# Side-chain choices in a minibinder against histidine phosphotransferase

Our target is a histidine phosphotransferase from Pedobacter.

Target sequence: MQDKHDNHPLDLSYLTEMVGHNPEFLVEVFDTFLKQTPIYLAELDQALSIENWAKVANCAHRIKPTFSYLGRTDVRDFVQTIEDNARNEIEVEDIPVYVEQLKVLVNVIYKQLEVAKREIVSG

Starting binder: GEEELVKALKGNIDNLNDESETDILNAVLELAKSESGKKEVEKYLKELAELDIHLAIMVKWIVKAN

A model of the two together, with the target as the first chain:
Amino acid sequence: MQDKHDNHPLDLSYLTEMVGHNPEFLVEVFDTFLKQTPIYLAELDQALSIENWAKVANCAHRIKPTFSYLGRTDVRDFVQTIEDNARNEIEVEDIPVYVEQLKVLVNVIYKQLEVAKREIVSG
Amino acid sequence: GEEELVKALKGNIDNLNDESETDILNAVLELAKSESGKKEVEKYLKELAELDIHLAIMVKWIVKAN
């Protein structure tokens, strides 16, 4: 995982190569991430609080792919580790720390998406 | 042909994982080249959205763009 001052830029090339360069498409991808990811993380936190490891794994599974679409395969792989450890109930005492690290990374991504969205809309 | 692509699309959606996501998109890109292929893809949009909402957005826009 990158350091605590993550400055890894978004890479939108996968999205534009697969779908094409379309501002409305990109805004929909960004808005959906901004809306849905906090909901998934809140569900993950709730599952953690009652040590429902199967649900923790399912929550991680749901958010995992979108990081690849944004060019953040490092974050996707980190979420995969959370999913695997929860699914297999391995080293579960470490999962809360990993989830806090994920939240820090995701907050950086939220800011990056807000900037990218403004550039698309104003541009 | 188109029938093979639809069968692959269905199979990859039914077994959605890291590798099948790319296979889904590649199949959709080929199917979207024809009106009949687009209609086949559209049948799966609702199911995709329940499994991976961002993948469903990508598929929707591929169909729309072609």
């Amino acid at each position: 995982m990158q350091d605590k001052h993550d400055n890894h830029p978004l890479d939108l090339s996968y999205l534009t190569e697969m779908v094409g360069h379309n501002p409305e498409f990109l805004v929909e991808v960004f808005d959906t991430f901004l809306k849905q990811t906090p909901i998934y993380l809140a569900e993950l936190d709730q599952a953690l609080s009652i040590e429902n490891w199967a649900k923790v794994a399912n929550c991680a599974h749901r958010i995992k792919p979108t990081f690849s679409y944004l060019g953040r395969t490092d974050v996707r792989d980190f979420v995969q580790t959370i999913e695997d450890n929860a699914r297999n109930e391995i080293e579960v005492e470490d999962i809360p720390v990993y989830v806090e690290q994920l939240k820090v990374l995701v907050n950086v991504i939220y800011k990056q998406l807000e900037v990218a969205k403004r550039e698309i809309v104003s541009g | 042909g188109e029938e093979e692509l639809v069968k692959a699309l269905k199979g990859n959606i039914d077994n959605l994982n890291d590798e099948s996501e790319t296979d889904i998109l590649n199949a959709v890109l080929e199917l979207a080249k024809s009106e009949s292929g687009k209609k086949e893809v559209e049948k799966y949009l609702k199911e995709l959205a329940e499994l991976d909402i961002h993948l469903a957005i990508m598929v929707k826009w591929i169909v729309k763009a072609n």

Every structure and binding effect here is predicted by computation, and none is measured in a laboratory.

## 1. N26H + L55N

We begin with N26H + L55N, and the modelled interaction gets weaker. Binder position 26 loses its faint contact with target Met18. The new Asn55 hydrogen-bonds to target Tyr69, but the binder's Asp52 stops doing so, and its His54 lets go of target Val29. Those losses may outweigh the gain. The starting design remains our parent, the best so far.

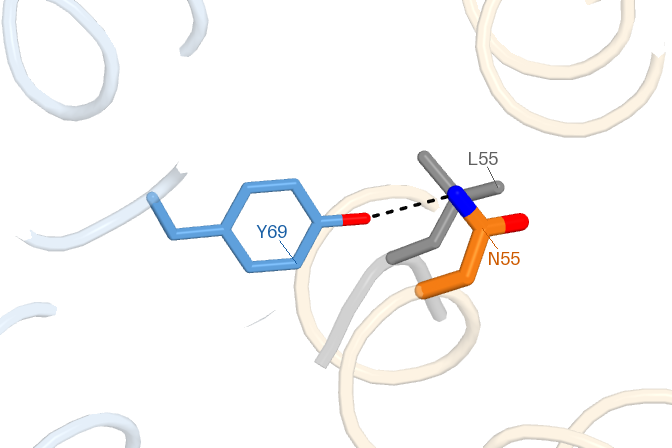
L55N beside target Tyr69, with the old side chain gray, the new one orange and target residues blue. The close-ups each come from a single predicted structure, whose polar contacts are dashed; the text follows the consensus of the predictions, so the two can differ.

## 2. L25F + M58F

L25F + M58F is predicted to diminish binding greatly, so the parent stays. In the binder's fourth helix, position 58 gives up target Tyr14, Met18 and Val19 while gaining Val29. In its second helix, position 25 trades target Tyr14 for Tyr69. Rigid rings may fit this hydrophobic patch less well than flexible chains.

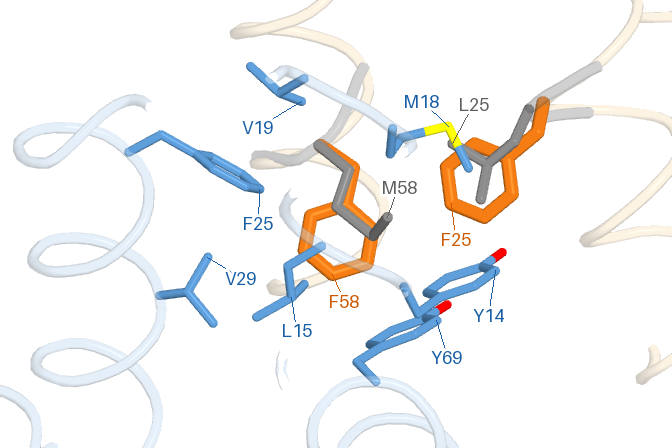
L25F + M58F among target Tyr14, Met18, Val19, Val29 and Tyr69.

## 3. H54F + W61H

With H54F + W61H, predicted binding is essentially unchanged, and we keep the parent. Binder Phe54 loses histidine's hydrogen bonds but still sits against target Val29, Thr32, Phe33 and Tyr69. Binder His61 retains target Glu24, Phe25 and the hydrogen bond to Glu28. Both replacement rings apparently preserve enough of the fit.

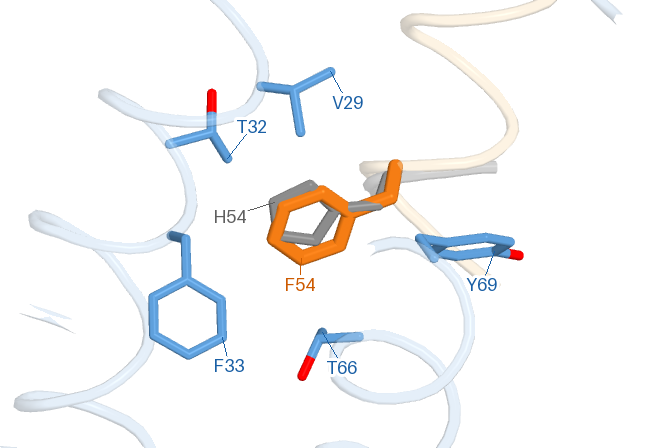
H54F with target Val29, Thr32, Phe33, Thr66 and Tyr69.

## 4. L29K + K60R

Next comes L29K + K60R, and the modelled interaction gets stronger. Where binder Leu29 only grazes target Met18, lysine lies against it and hydrogen-bonds to its backbone. Binder Arg60 preserves the salt bridge to target Glu28. The lysine's contacts are a plausible explanation, though we cannot separate the two substitutions. Both enter the new parent.

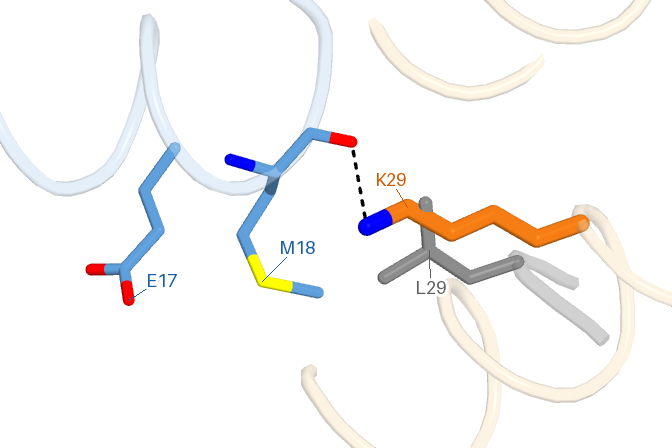
L29K beside target Glu17 and Met18.

## 5. I53Y + W61R

I53Y + W61R makes the modelled interaction much weaker, and we keep neither. In the parent, Ile53 rests on target Thr32, while Trp61 covers target Asn22, Glu24 and Phe25. The variant cannot be placed reliably, so we can only suspect that disturbing this packing is the cost.

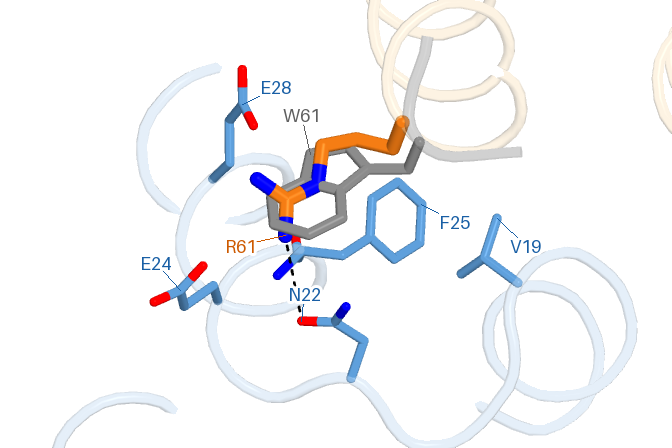
W61R with target Asn22, Glu24, Phe25 and Glu28.

## 6. E21R + W61R

What about E21R + W61R? It is predicted to diminish binding sharply, leaving the parent in place. The parent's Glu21 touches and hydrogen-bonds to target Tyr69, but we have no trustworthy arrangement to compare it with. W61R is common to this step and the previous one, suggesting that arginine cannot replace the ring, despite the target's nearby glutamates.

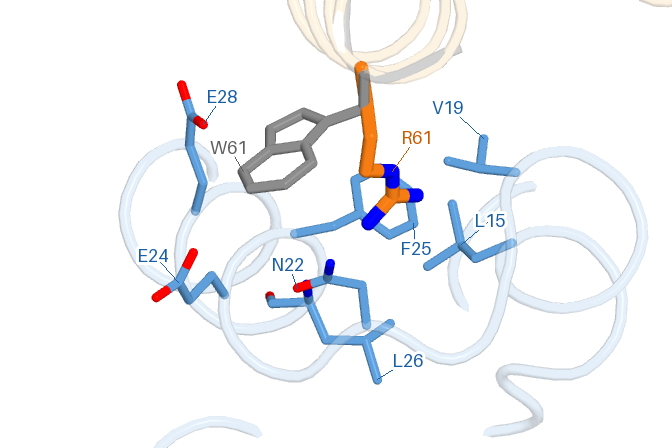
W61R laid onto the parent's pose, near target Glu24, Phe25 and Glu28.

## 7. E21R + E50A

Now take E21R + E50A, which is predicted to boost binding. Binder Arg21 keeps both kinds of contact with target Tyr69 and also reaches Pro65. Position 50, in the binder's third helix, has no lasting target contact before or after. Arginine's reach may help, although an indirect effect of alanine is possible. We carry both forward, and W61R looks still more likely to explain step 6.

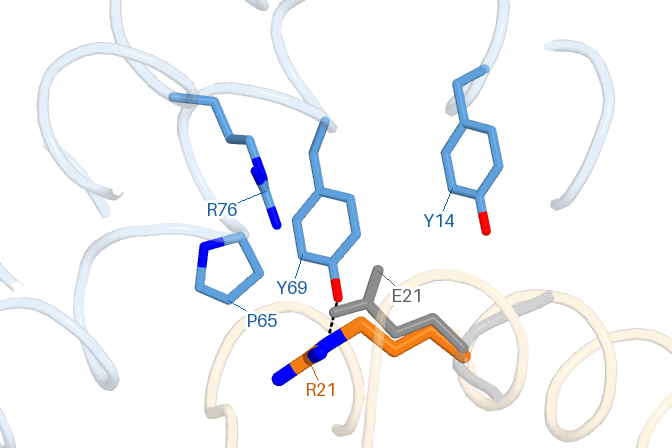
E21R with target Tyr14, Pro65, Tyr69 and Arg76.

## 8. R21F + H54W

With R21F + H54W, the modelled interaction gets far weaker, and the parent stands. Binder Phe21 still touches target Tyr69 but loses the hydrogen bond, along with Pro65. Binder Trp54 keeps histidine's neighbours without its bonds to the target backbone. The binder's Thr22 and Asp52 also lose hydrogen bonds, to target Tyr14 and Tyr69. Perhaps the added bulk unsettles this polar network, despite some new packing elsewhere.

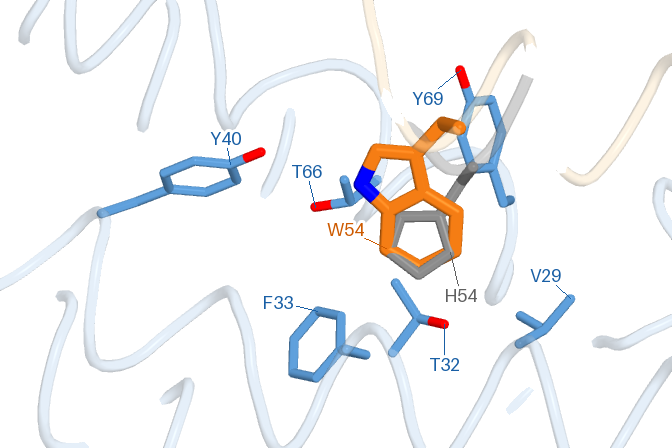
H54W among target Val29, Phe33, Tyr40, Thr66 and Tyr69.

## 9. I57E + M58F

Predicted binding falls steeply with I57E + M58F, which we set aside. No dependable complex emerges. The parent's Ile57 lies against target Phe25, Glu28 and Thr32, so glutamate would plausibly remove hydrophobic contact and bring like charges together. M58F may add a penalty of its own.

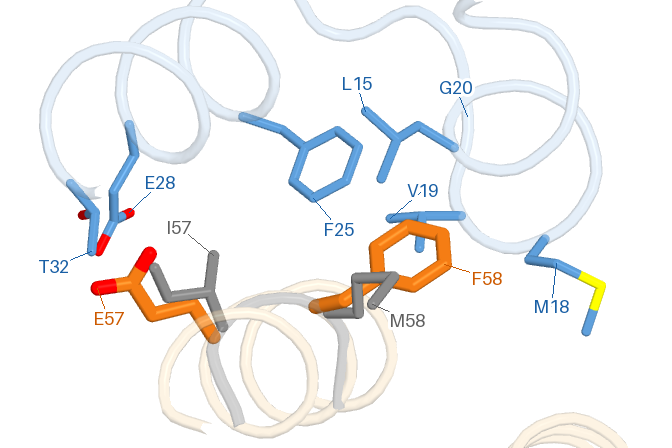
I57E + M58F laid onto the parent's pose, near target Val19, Phe25, Glu28 and Thr32.

## 10. K29R + D52K

K29R + D52K is predicted to diminish binding substantially, so we stay with the parent. There, Lys29 holds target Met18, and Asp52, in a binder loop, hydrogen-bonds to target Tyr69. Reversing the loop's charge is the more drastic chemistry, but the variant's placement is too uncertain for contacts to settle the cause.

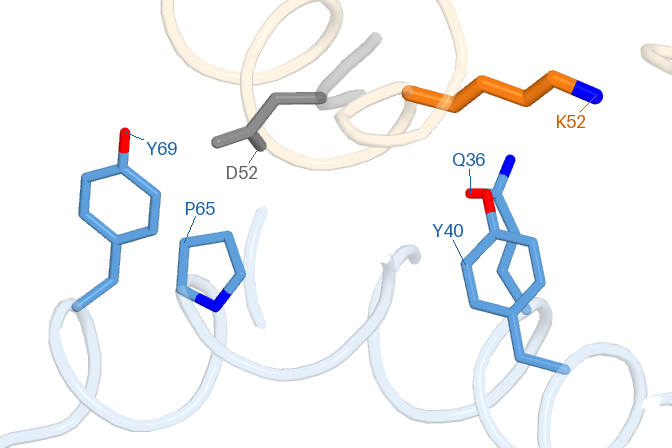
D52K with target Gln36, Tyr40, Pro65 and Tyr69.

## 11. D18Q + R21I

After D18Q + R21I, the modelled interaction holds about level, and the parent is retained. Binder Gln18 loses the salt bridge to target Arg76. Binder Ile21 keeps its packing against target Tyr69, but neither the hydrogen bond nor Pro65, while binder Thr22 picks up target Met18. The contacts do not fully explain why these losses cost so little.

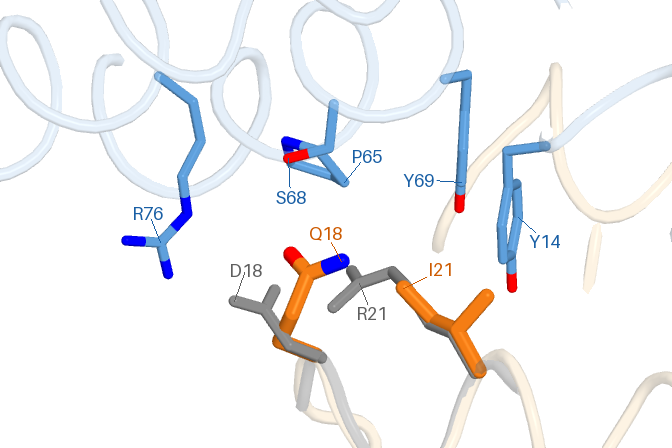
D18Q + R21I near target Pro65, Ser68, Tyr69 and Arg76.

## 12. D18T + H54L

D18T + H54L leaves predicted binding much as it is, so the parent continues. The bridge to target Arg76 disappears again. Binder Leu54 loses the backbone hydrogen bonds and target Phe33, yet still nestles against Val29, Thr32, Thr66 and Tyr69. Taken with step 3, this suggests that fit matters more here than hydrogen bonding.

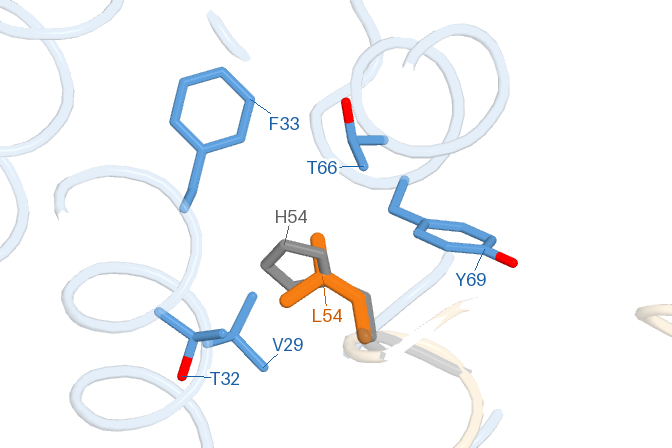
H54L among target Val29, Thr32, Phe33, Thr66 and Tyr69.

## 13. M58S + R60N

With M58S + R60N, the modelled interaction becomes much weaker, and neither substitution is kept. The binder sits differently on the target. Its Met58 had reached target Leu15, Val19, Phe25 and Tyr69, whereas small, polar serine holds none of them. Binder Asn60 exchanges the salt bridge to target Glu28 for contact with Phe25 and the backbone of Met18 and Val19. Losing a hydrophobic anchor and a charge pair together may explain the shift.

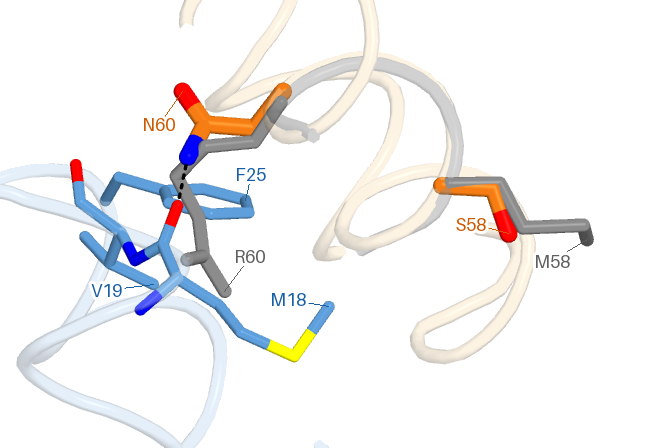
M58S + R60N, with the old binder laid onto the new pose, near target Met18, Val19 and Phe25.

## 14. R21L + L25F

R21L + L25F is predicted to diminish binding, and the parent remains. Binder Leu21 only brushes target Tyr14 and Tyr69. Binder Phe25 keeps leucine's partners, target Tyr14 and Met18, but the binder's Thr22 loses its hydrogen bond to the former and Lys29 its packing against the latter. The larger ring may be crowding its helix neighbours.

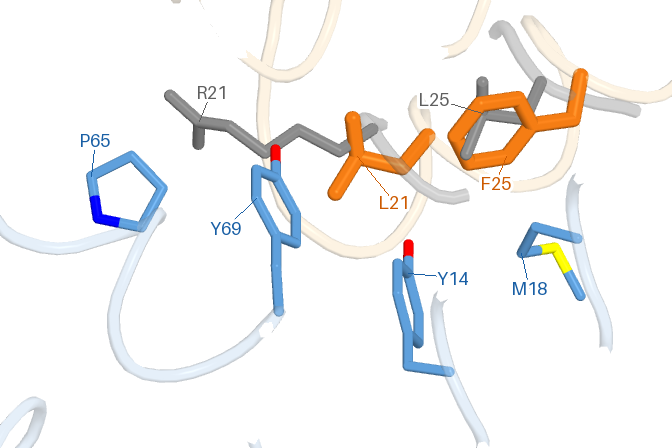
R21L + L25F with target Tyr14, Met18, Pro65 and Tyr69.

## 15. I57V + M58F

I57V + M58F weakens the modelled interaction severely, and we drop it. There is no reliable geometry to inspect. Valine is only a small trim of the binder's Ile57, and every variant containing M58F fares badly. Suspicion therefore falls on the phenylalanine, although it is never tested alone.

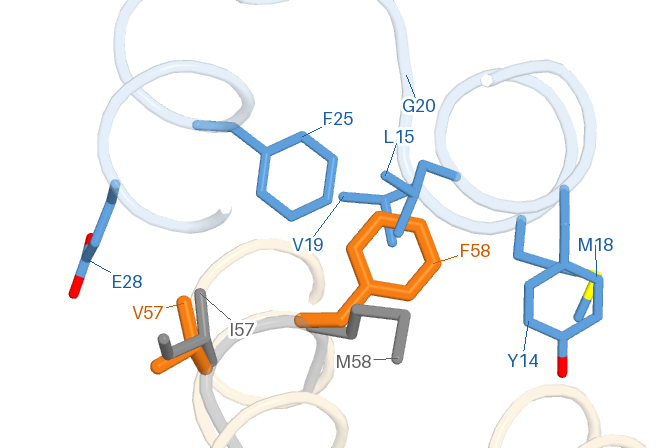
I57V + M58F laid onto the parent's pose, near target Leu15, Val19, Phe25 and Glu28.

## 16. D52Y + R60V

For D52Y + R60V, the prediction is a large loss of binding, so the parent stays. Binder Tyr52 hydrogen-bonds to target His61 in place of Tyr69, and short, uncharged Val60 cannot maintain the bridge to target Glu28. Either loss could contribute.

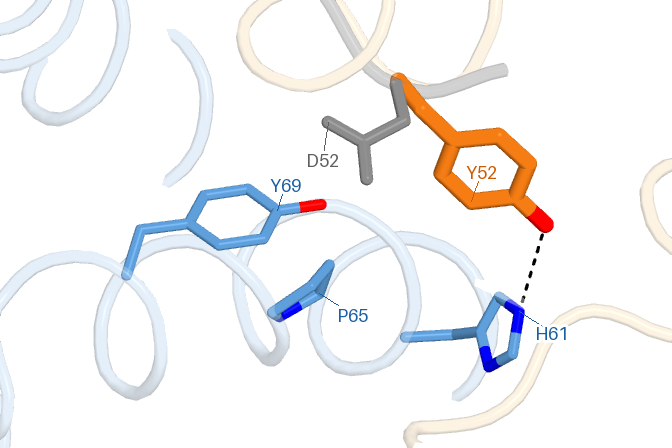
D52Y near target His61, Pro65 and Tyr69.

## What this target wants from a binder

The best design combines E21R + L29K + E50A + K60R. It is predicted to bind far more strongly than the start, with a confidently modelled interface.

Final binder: GEEELVKALKGNIDNLNDESRTDILNAVKELAKSESGKKEVEKYLKELAALDIHLAIMVRWIVKAN

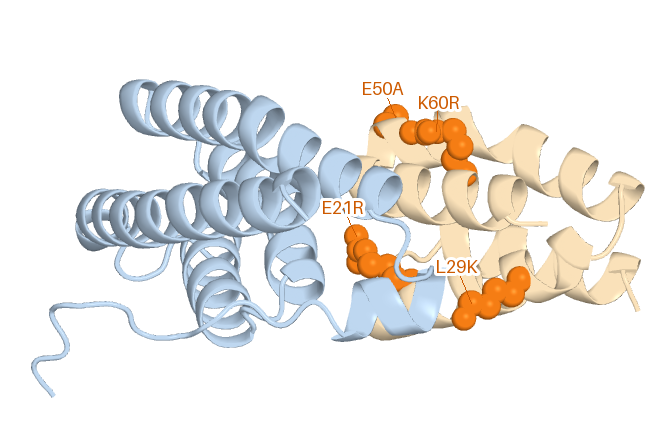
The whole final complex, with the target pale blue, the binder pale orange and side chains that differ from the start as orange spheres.

So what do we take away? The predictions favor a hydrophobic binder face built from Leu25, Ile53, Ile57, Met58 and Ile62, with flexible methionine against target Leu15, Val19, Phe25 and Tyr69. Binder position 54 appears to accept histidine, phenylalanine or leucine, while position 61 suits a ring that can hydrogen-bond, either tryptophan or histidine.

Around that face, they favor binder Lys29 at target Met18, a positive residue at binder position 60 facing target Glu28, and binder Asp52 and Arg21 at target Tyr69, with binder Thr22 bonded to target Tyr14. Isoleucine at binder position 21 is tolerated in one pairing, and the salt bridge from binder Asp18 seems dispensable.

Because the substitutions come in pairs, the warnings are inferences. The predictions argue most consistently against phenylalanine at binder positions 25 and 58, arginine at 61, replacing Asp52 and removing the charge at 60. With less evidence, they also discourage tryptophan at 54, glutamate at 57 and serine at 58.